# Replacements in an antibody Fv against UPF0235 protein OQ273_21240

The target is UPF0235 protein OQ273_21240 from Hoeflea prorocentri.

Target sequence (residues cited without a prefix): MVLNVRLTPGASVDDLPGIESGADGRSYLKARVRSVAEKGKANMALITLLSKRTGLAKSSIHIRSGGKSRLKTVFLACAAGRMKDILARLENRS

Starting Fv (heavy chain H:, light chain L:, each numbered sequentially): VH: EVKLVESGGGLVQPGGSRKLSCAASGFTLSDYYMAWVRQAPGKGPEWVAFIFGRIGVKYYADTVTGRFTISRENAKNTLYLEMSSLRSEDTAMYYCARGLSKSIYDPFAAYWGQGTSVTVSS VL: DVVMTQTPLSLPVSLGDQASISCRSSQSLLNSNGYNYLHWYLQKPGQSPKLLIYKASNRFSGVPDRFSGSGSGTDFTLKISRVEAEDLGVYFCSQDLNVPQTFGGGTKLEIK

A model of the two together, with the target as the first chain:
């Protein structure tokens, strides 16, 4: 499964505050992490945050980075029987 | 009233490309489970791709991964399927489908359009 | 993917007969919330599939009460108490507990 994330490193919280719609018709899951914008630290914090939200193991969450881009494409590797639950957890707070 | 109207089908040669459209009315497309489902002549329906809810999580059937792209344009309330590297096995009626409700615990393909036909033949 | 197997493939009937269609899934469709995520569709000639029964036994809006669904886990049945001409077509069972959704090969209900 594929989702798009806008990552804000160096924030005061680690959270997923909501969804942002772009003018291109794409939706982005907003993510804020306390970790600084060093490539490995912010990405690991994002993986941890998504692991907590979805219940997936961290090893099942793969982040594609466009160099220094804060827009991430995230791949979620999950079994077919888990996909419905994971989609529900991502839709949290509807 | 929920309406789904597909368009953009037709005859295409192998290796060709097509972009299908699904115009939605009576609801906000980005709030729902939206899918493309195809049906080859004499066969049962086969799910092709979906885009889930406001976040827009996408998933593709293995048979189309890397060749097809699902997308939506919220301003036009329209779902798309971009198809490339088409094969004879892609010949089917292509339907746009919506879930019964915004909940993923309700049926995914409750409302169907009329379909648009894609024929891949040399 | 969850495999959906329908029997029979063709069901010839006379109008007014009772009809019964079976569907078996390769995995249980019973969710922890107590619902079976098994759905039934009718596709009339020249039309798109239409939802008839969802979650094994719930009739969709506008579906006559001569249609009923039953079963749990891996074995499910659609019954039509008195077949009318408008009921003719191909019936599909489907599951959406495991993503992606999968469909059976269909059962053609036709006049004998």
């Amino acid at each position: 499964m594929v989702l798009n994330v806008r990552l804000t490193p160096g924030a005061s919280v680690d959270d997923l505050p909501g969804i942002e719609s772009g003018a291109d018709g794409r939706s982005y899951l907003k993510a804020r992490v306390r970790s600084v914008a060093e490539k490995g630290k912010a990405n690991m914090a994002l993986i941890t945050l998504l692991s907590k939200r979805t219940g997936l193991a961290k090893s099942s969450i793969h982040i594609r980075s466009g160099g220094k881009s804060r827009l991430k494409t995230v791949f979620l590797a999950c079994a077919a029987g888990r996909m419905k639950d994971i989609l529900a957890r991502l839709e949290n707070r509807s | 009233e929920v309406k789904l109207v597909e368009s953009g089908g037709g005859l295409v040669q192998p290796g060709g490309s097509r972009k299908l459209s699904c115009a939605a009315s009576g609801f906000t497309l980005s709030d729902y489970y939206m899918a493309w489902v195809r049906q080859a002549p004499g066969k049962g329906p086969e799910w092709v791709a979906f885009i889930f809810g406001r976040i827009g999580v996408k998933y593709y059937a293995d048979t189309v991964t890397g060749r097809f792209t699902i997308s939506r344009e919220n301003a036009k309330n329209t779902l798309y399927l971009e198809m490339s590297s088409l094969r004879s096995e892609d010949t089917a009626m292509y339907y746009c489908a919506r879930g019964l409700s915004k909940s993923i615990y309700d049926p995914f393909a409750a409302y169907w359009g009329q379909g648009t036909s894609v024929t891949v033949s040399s | 993917d969850v495999v959906m197997t329908q029997t029979p493939l063709s069901l010839p009937v006379s109008l007014g007969d009772q009809a019964s269609i079976s569907c078996r899934s390769s995995q249980s469709l019973l969710n922890s919330n107590g619902y079976n995520y098994l759905h039934w569709y009718l596709q009339k000639p020249g039309q798109s599939p239409k939802l008839l029964i969802y979650k094994a036994s719930n009739r969709f809006s506008g579906v006559p009460d001569r249609f009923s669904g039953s079963g749990s886990g891996t074995d499910f049945t659609l019954k039509i108490s008195r077949v009318e001409a408008e009921d003719l077509g191909v019936y599909f069972c489907s599951q959406d507990l495991n993503v992606p959704q999968t469909f059976g090969g269909g059962t053609k209900l036709e006049i004998k």

Every structure and binding outcome here comes from computation, not from measurement.

## H:F52Y + H:K102P

Does H:F52Y + H:K102P favour or disfavour binding?

It favours predicted binding and becomes the running best. Tyrosine keeps phenylalanine's contacts with L87 and E91 on the target helix. In CDR-H3, H:K102 has no steady contact, whereas proline gains a backbone hydrogen bond to R93, as does H:D31. Removing a positive charge near R93 may help, though neither replacement is tested alone.

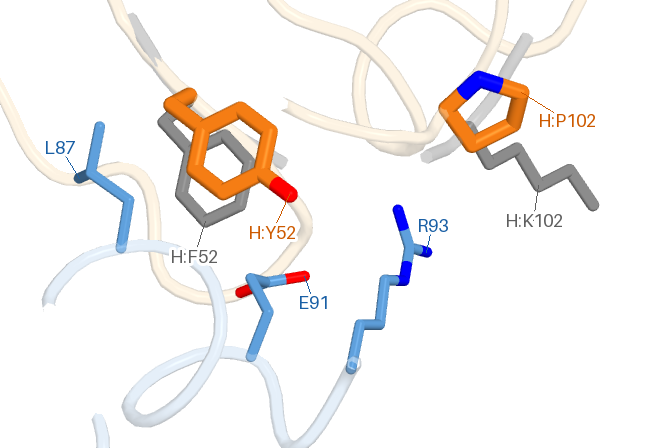
H:F52Y + H:K102P near L87, E91 and R93, with old side chains gray, new ones orange and target residues blue. Throughout, dashed lines are the polar contacts of just the one model drawn; the description keeps to bonds found in a majority of the models.

## H:I104P + L:Q101F

If we make H:I104P + L:Q101F, do we lose affinity?

No, we are predicted to gain it, and both replacements carry forward. H:P104 keeps the backbone bond to K84 and the L87 contact, shifting its other packing from K84 to A88. L:F101 reaches M83, where glutamine has no steady contact, and L:D96 gains a salt bridge to K84. A stiffer loop and better cover for the hydrophobic methionine could both contribute.

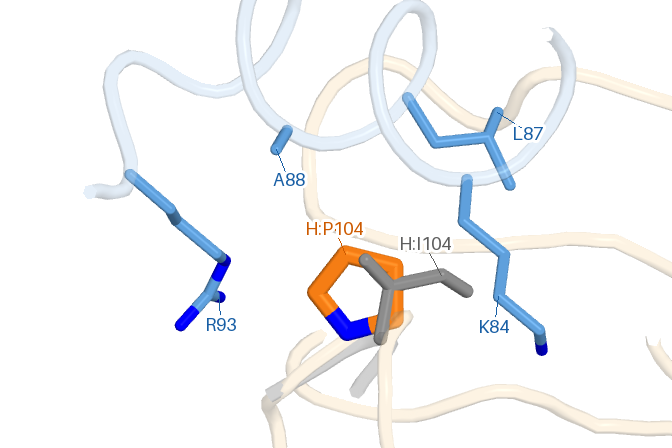
H:I104P beside K84, L87, A88 and R93.

## H:R54W + H:P104D

Would you expect H:R54W + H:P104D to help this binder engage the target?

No, it is expected to hinder engagement greatly. No reliable complex emerges to show what becomes of H:R54's backbone bonds to S27 and E91. Aspartate plausibly suits the nonpolar L87 and A88 less well than proline does.

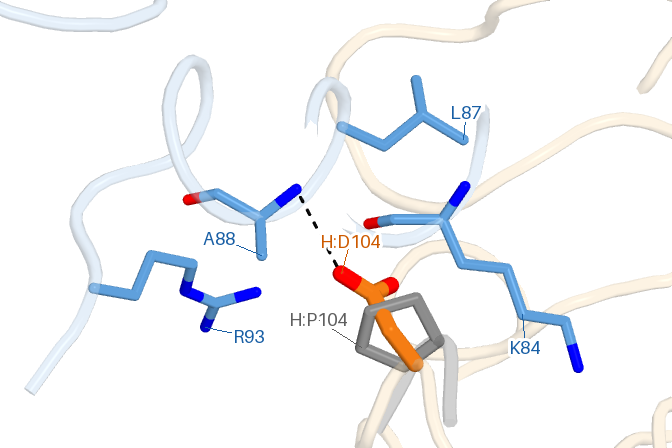
H:P104D with K84, L87, A88 and R93.

## H:G53V + H:I55L

Does H:G53V + H:I55L make this a weaker binder?

No, predicted binding is about unchanged, and the running best stays. In CDR-H2, valine grazes S27 where glycine grazes E91. Leucine retains I19, L29 and L90 but gives up L3 and E91. New bonds from H:Y52 and H:R54 to E91 may compensate.

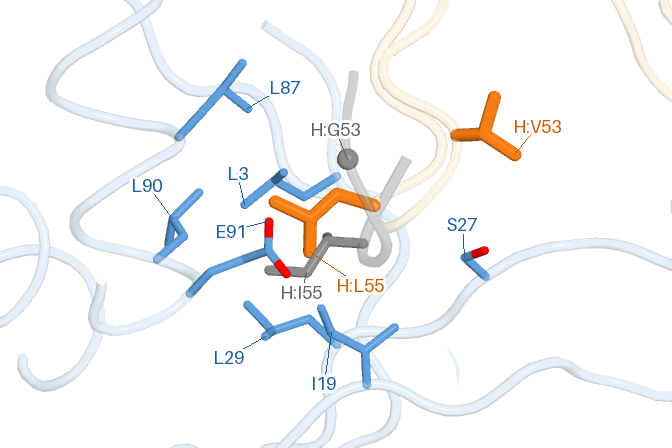
H:G53V + H:I55L among I19, S27, L29, L90 and E91.

## H:R54H + H:V57F

In which direction does H:R54H + H:V57F shift affinity?

Downward; predicted affinity drops. Histidine keeps the backbone bond to E91 but loses that to S27. Phenylalanine adds L3, L90 and E91 to valine's M1 and L87, yet the backbone pairing of H:K58 with V2 disappears. The larger ring may displace the loop despite touching more of the target.

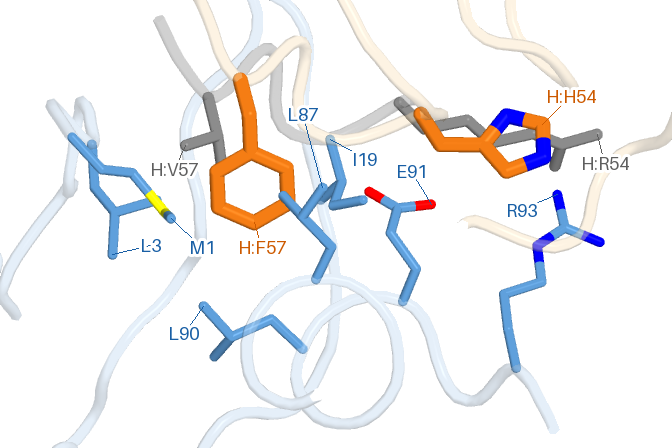
H:R54H + H:V57F near M1, L3, L87, L90 and E91.

## H:Y33N + H:V57D

Is H:Y33N + H:V57D favourable or unfavourable for binding?

It is predicted to be strongly unfavourable. In the running best, both positions lie against L87, and H:V57 also meets M1. The variant cannot be placed reliably, perhaps because polar and charged groups suit this oily patch poorly.

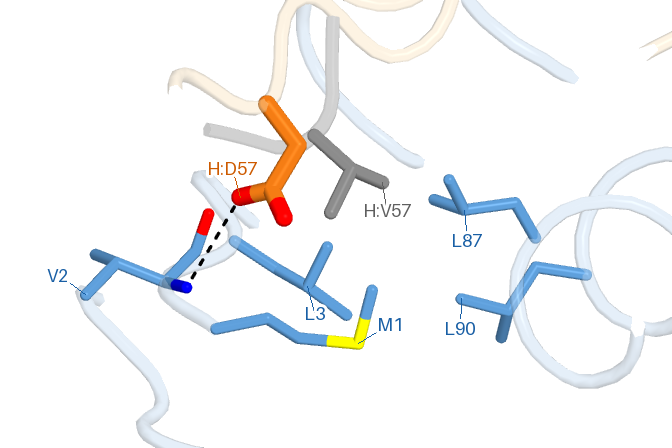
H:V57D with M1, V2, L3, L87 and L90.

## H:Y52F + H:P104R

Does H:Y52F + H:P104R cost us affinity?

Yes, computed affinity falls sharply, and the bound arrangement is uncertain. Phenylalanine already contacts L87 and E91 in the starting design, so suspicion falls on arginine, which replaces a compact proline with a long, positive side chain near K84.

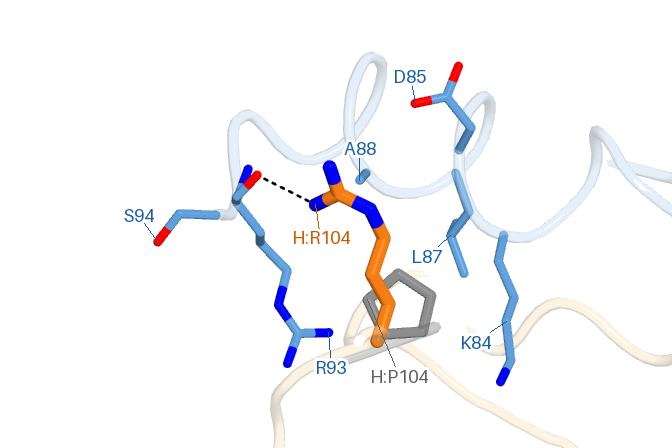
H:P104R near K84, D85, L87, A88 and R93.

## H:P104M + L:D96V

Should H:P104M + L:D96V help the binder engage?

No, it is predicted to hinder engagement severely, with no dependable bound model. Valine cannot form L:D96's salt bridge to K84, and methionine lacks the rigid ring that proline sets against L87 and A88. Either loss could be responsible.

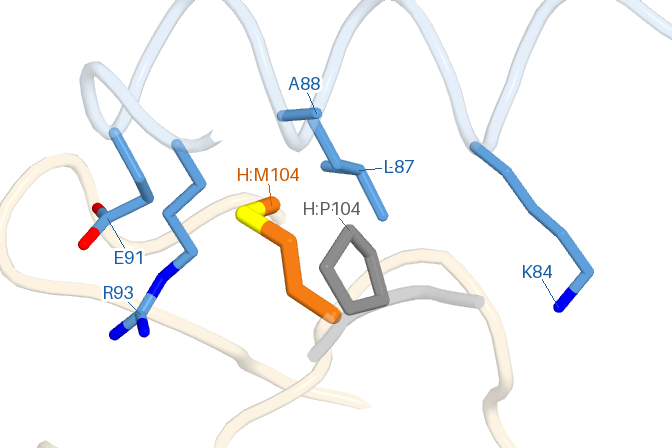
H:P104M laid onto the earlier design's pose, near K84, L87 and A88.

## H:Y52V + L:L97G

Is the binder weaker with H:Y52V + L:L97G?

Yes, it is modelled as much weaker. Valine keeps tyrosine's L87 contact but misses E91, and H:R54 and H:I55 lose their backbone bonds to E91. Light-chain position 97 only skims the target before and after, so the missing aromatic ring seems the likelier cause, although glycine may also loosen CDR-L3.

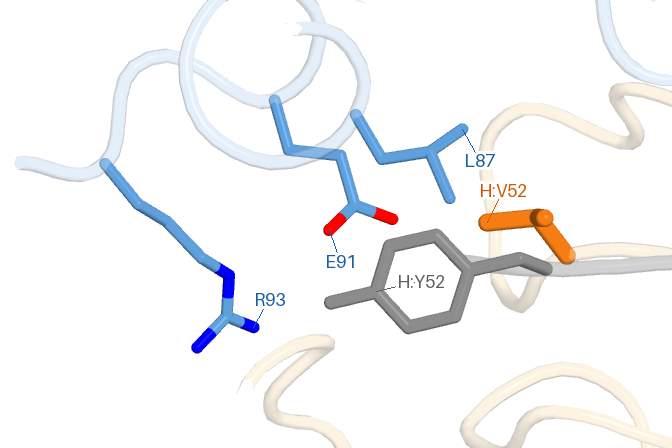
H:Y52V beside L87, E91 and R93.

## H:I55L + L:D96G

Which way does H:I55L + L:D96G move affinity?

Steeply downward, by prediction, and the new contacts cannot be established. H:I55L is tolerated alongside H:G53V, which points to L:D96G: glycine removes the negative charge that pairs with K84.

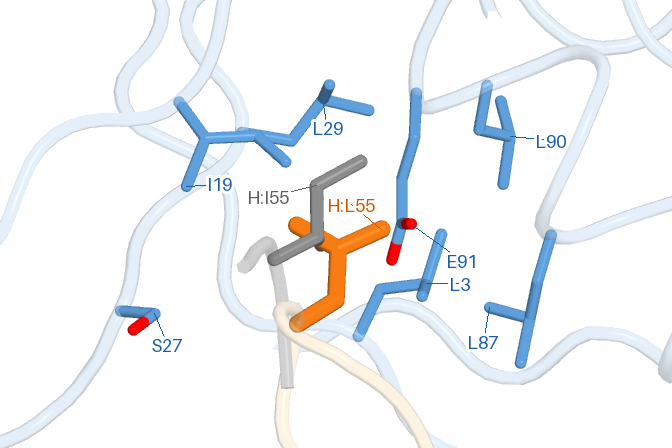
H:I55L among L3, I19, L29, L90 and E91.

## H:G53Y + L:N98D

Does H:G53Y + L:N98D work for or against binding?

It works heavily against predicted binding. Aspartate preserves asparagine's contacts with A80 and G81. Tyrosine replaces glycine's faint E91 contact with a backbone bond to S27. Its neighbour H:R54 loses its backbone bonds to S27 and E91, gaining a salt bridge to E91 but approaching the positive R93. Crowding in CDR-H2 is a plausible cause.

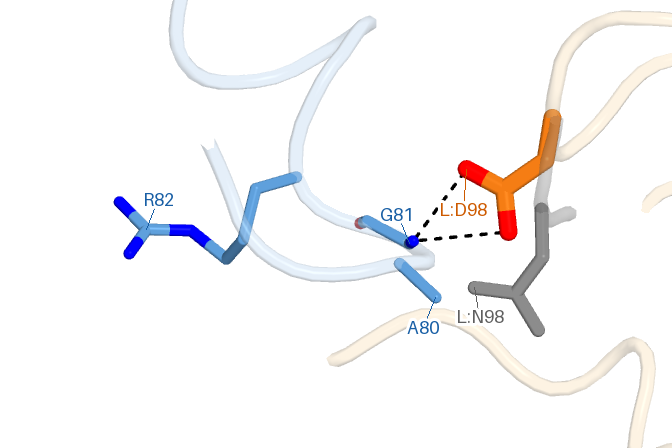
L:N98D beside A80, G81 and R82.

## H:F50H + L:L97V

If we make H:F50H + L:L97V, is affinity lost?

No, predicted affinity is roughly kept, though the pair is not carried forward. Histidine gives up phenylalanine's packing against M83 and L87, while light-chain position 97 stays peripheral. New contacts, including H:Y59 with M83 and a salt bridge from H:D31 to R93, may offset the loss.

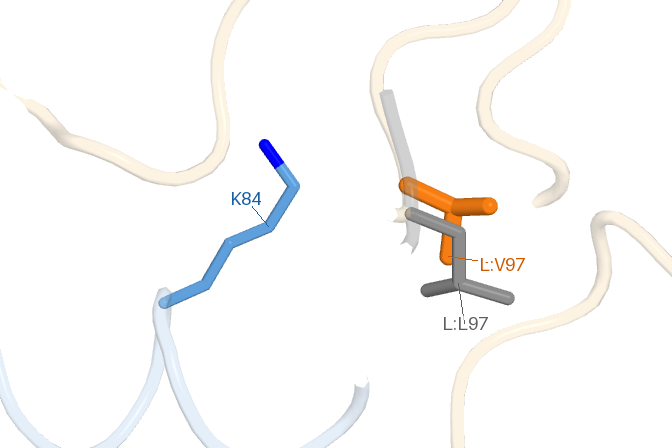
L:L97V next to K84.

## H:R54A + H:I55V

Would you expect H:R54A + H:I55V to aid engagement?

No, modelled engagement seems unaffected, and the running best stands. Alanine loses the S27 bond and valine loses L3, but both keep backbone bonds to E91, and valine still meets I19, L29 and L90. The arginine side chain appears dispensable here.

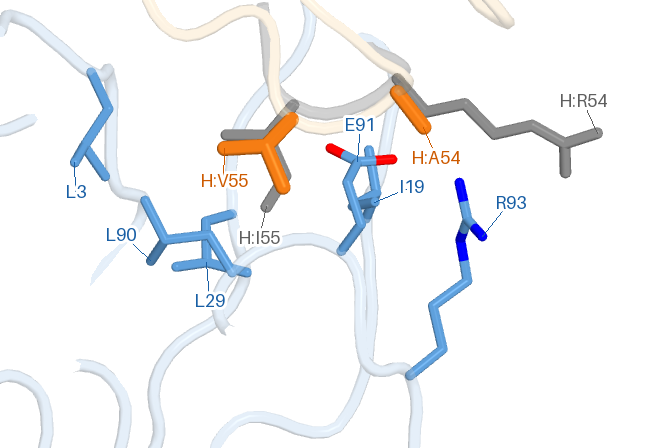
H:R54A + H:I55V near L3, I19, L29, L90 and E91.

## H:G53T + H:R54H

Does H:G53T + H:R54H weaken this binder?

Yes, it is predicted to be weaker. Threonine hydrogen-bonds to E91, which glycine only brushes. Histidine keeps the S27 bond and meets I19 but loses its E91 bond. H:I55 parts from L3 and L29, and H:F50 from L87, so lost hydrophobic packing may outweigh the gains.

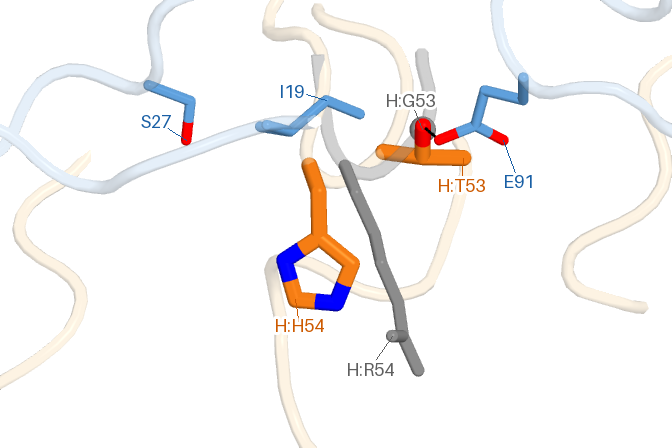
H:G53T + H:R54H with I19, S27 and E91.

## H:Y33L + H:I55V

In which direction does H:Y33L + H:I55V take affinity?

Neither; computed affinity is about the same, and the running best remains. Leucine in CDR-H1 loses tyrosine's L87 contact. Valine keeps I19, L29 and the E91 backbone bond but sheds L3 and L90. H:V57 reaching L3 and H:R54 forming a salt bridge to E91 may balance this.

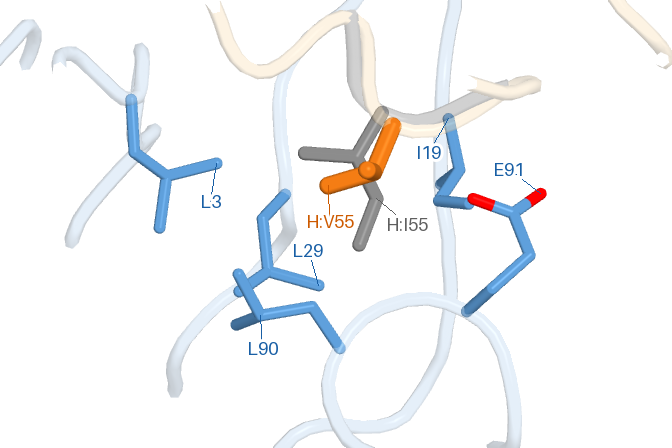
H:I55V among L3, I19, L29, L90 and E91.

## H:G53H + H:G56H

Does H:G53H + H:G56H favour or disfavour binding?

It strongly disfavours predicted binding. The glycines hardly meet the target, whereas H:H53 makes a backbone bond to S27 and H:H56 rests against N4 and R26. However, H:F50 loses L87, H:R54 its E91 bond and H:I55 its L29 contact. The added bulk may distort the loop.

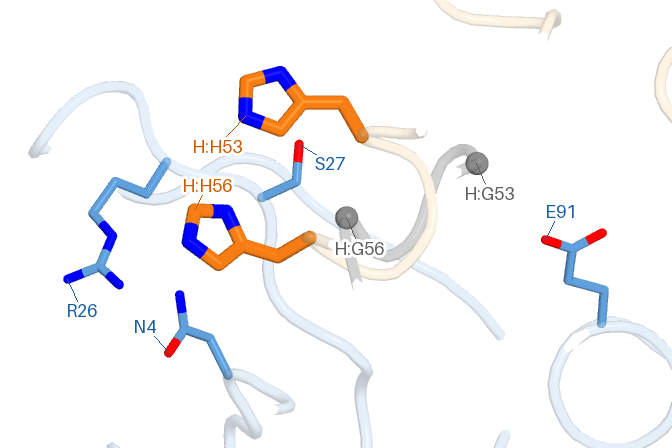
H:G53H + H:G56H near N4, R26, S27 and E91.

## H:G53D + H:V57L

With H:G53D + H:V57L, do we lose affinity?

Yes, predicted affinity falls. Aspartate lies against S27, replacing glycine's slight E91 contact, and leucine adds L3 to M1 and L87. Meanwhile H:F50 and H:Y52 both leave L87, and H:R54 nears the like-charged R93, suggesting that the loop sits less well on the helix.

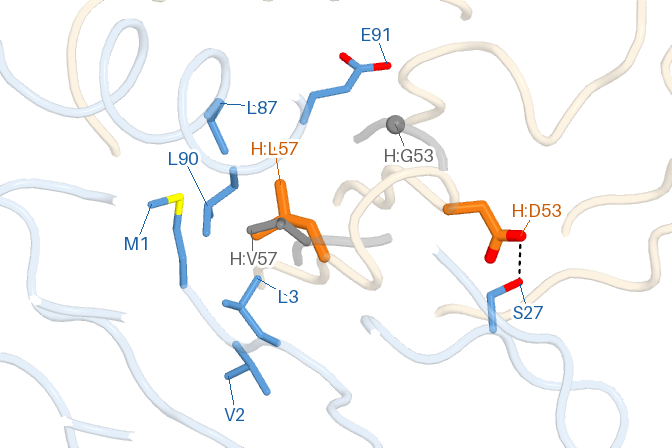
H:G53D + H:V57L with M1, L3, S27, L87 and E91.

## H:Y33I + H:I55L

Would you expect H:Y33I + H:I55L to help engagement?

Yes, it is expected to help, and it becomes the running best. Isoleucine loses tyrosine's L87 contact. Leucine drops L3 but retains I19, L29, L90 and E91. Packing grows elsewhere: H:Y59 against M83, H:P104 against K84 and H:Y105 against D85. The local contacts do not explain the gain, which may reflect a resettling of the interface.

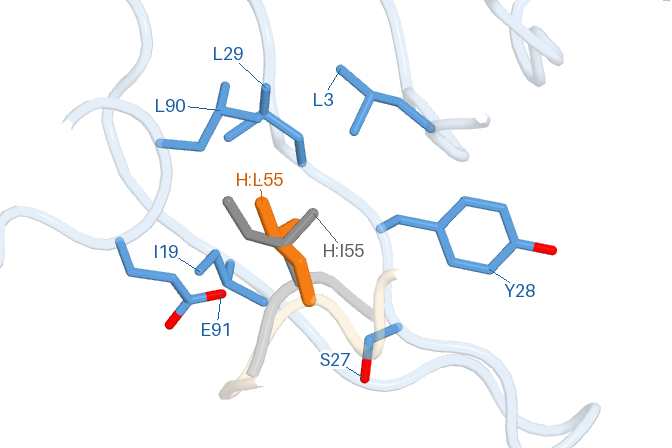
H:I55L among I19, Y28, L29, L90 and E91.

## The design and its target

This last variant is the overall best, with predicted binding far better than at the start. It carries H:Y33I + H:F52Y + H:I55L + H:K102P + H:I104P + L:Q101F, and its interface is modelled with confidence.

Final sequence: VH: EVKLVESGGGLVQPGGSRKLSCAASGFTLSDYIMAWVRQAPGKGPEWVAFIYGRLGVKYYADTVTGRFTISRENAKNTLYLEMSSLRSEDTAMYYCARGLSPSPYDPFAAYWGQGTSVTVSS VL: DVVMTQTPLSLPVSLGDQASISCRSSQSLLNSNGYNYLHWYLQKPGQSPKLLIYKASNRFSGVPDRFSGSGSGTDFTLKISRVEAEDLGVYFCSQDLNVPFTFGGGTKLEIK

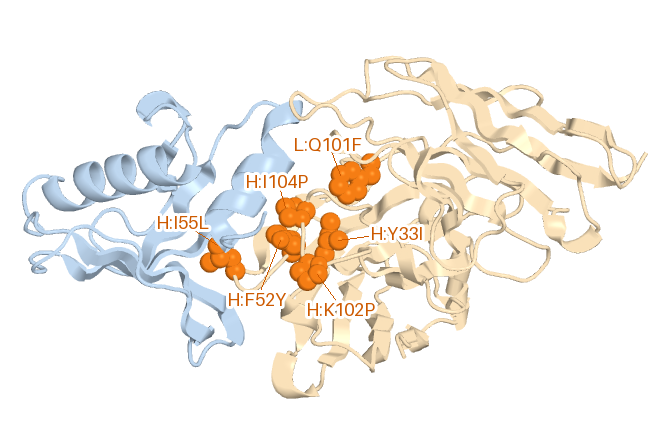
The final complex, with the target pale blue, the binder pale orange and side chains that differ from the start as orange spheres.

What does this target want from a binder?

The predictions favour nonpolar cover along its helix, with an acidic partner for K84. That means an aromatic ring at H:52 against L87 and E91, proline at H:104 against L87 and A88, phenylalanine at L:101 against M83, and aspartate at L:96. Proline at H:102 suits the stretch beside R93. They also favour medium aliphatic side chains at H:55, facing I19, L29 and L90, and valine at H:57, facing M1 and L87.

Because replacements come in pairs, these individual preferences are inferences. Positions H:33 and H:50 tolerate some change, and H:54 accepts alanine. The predictions argue against removing the L:96 charge or the H:52 ring, placing charged or long side chains at H:104, putting histidine or tryptophan at H:54, and enlarging or charging H:57. Glycine is the safest choice at H:53 and H:56: valine is tolerated at H:53, but variants with polar or aromatic side chains there fare worse, even when they make new contacts.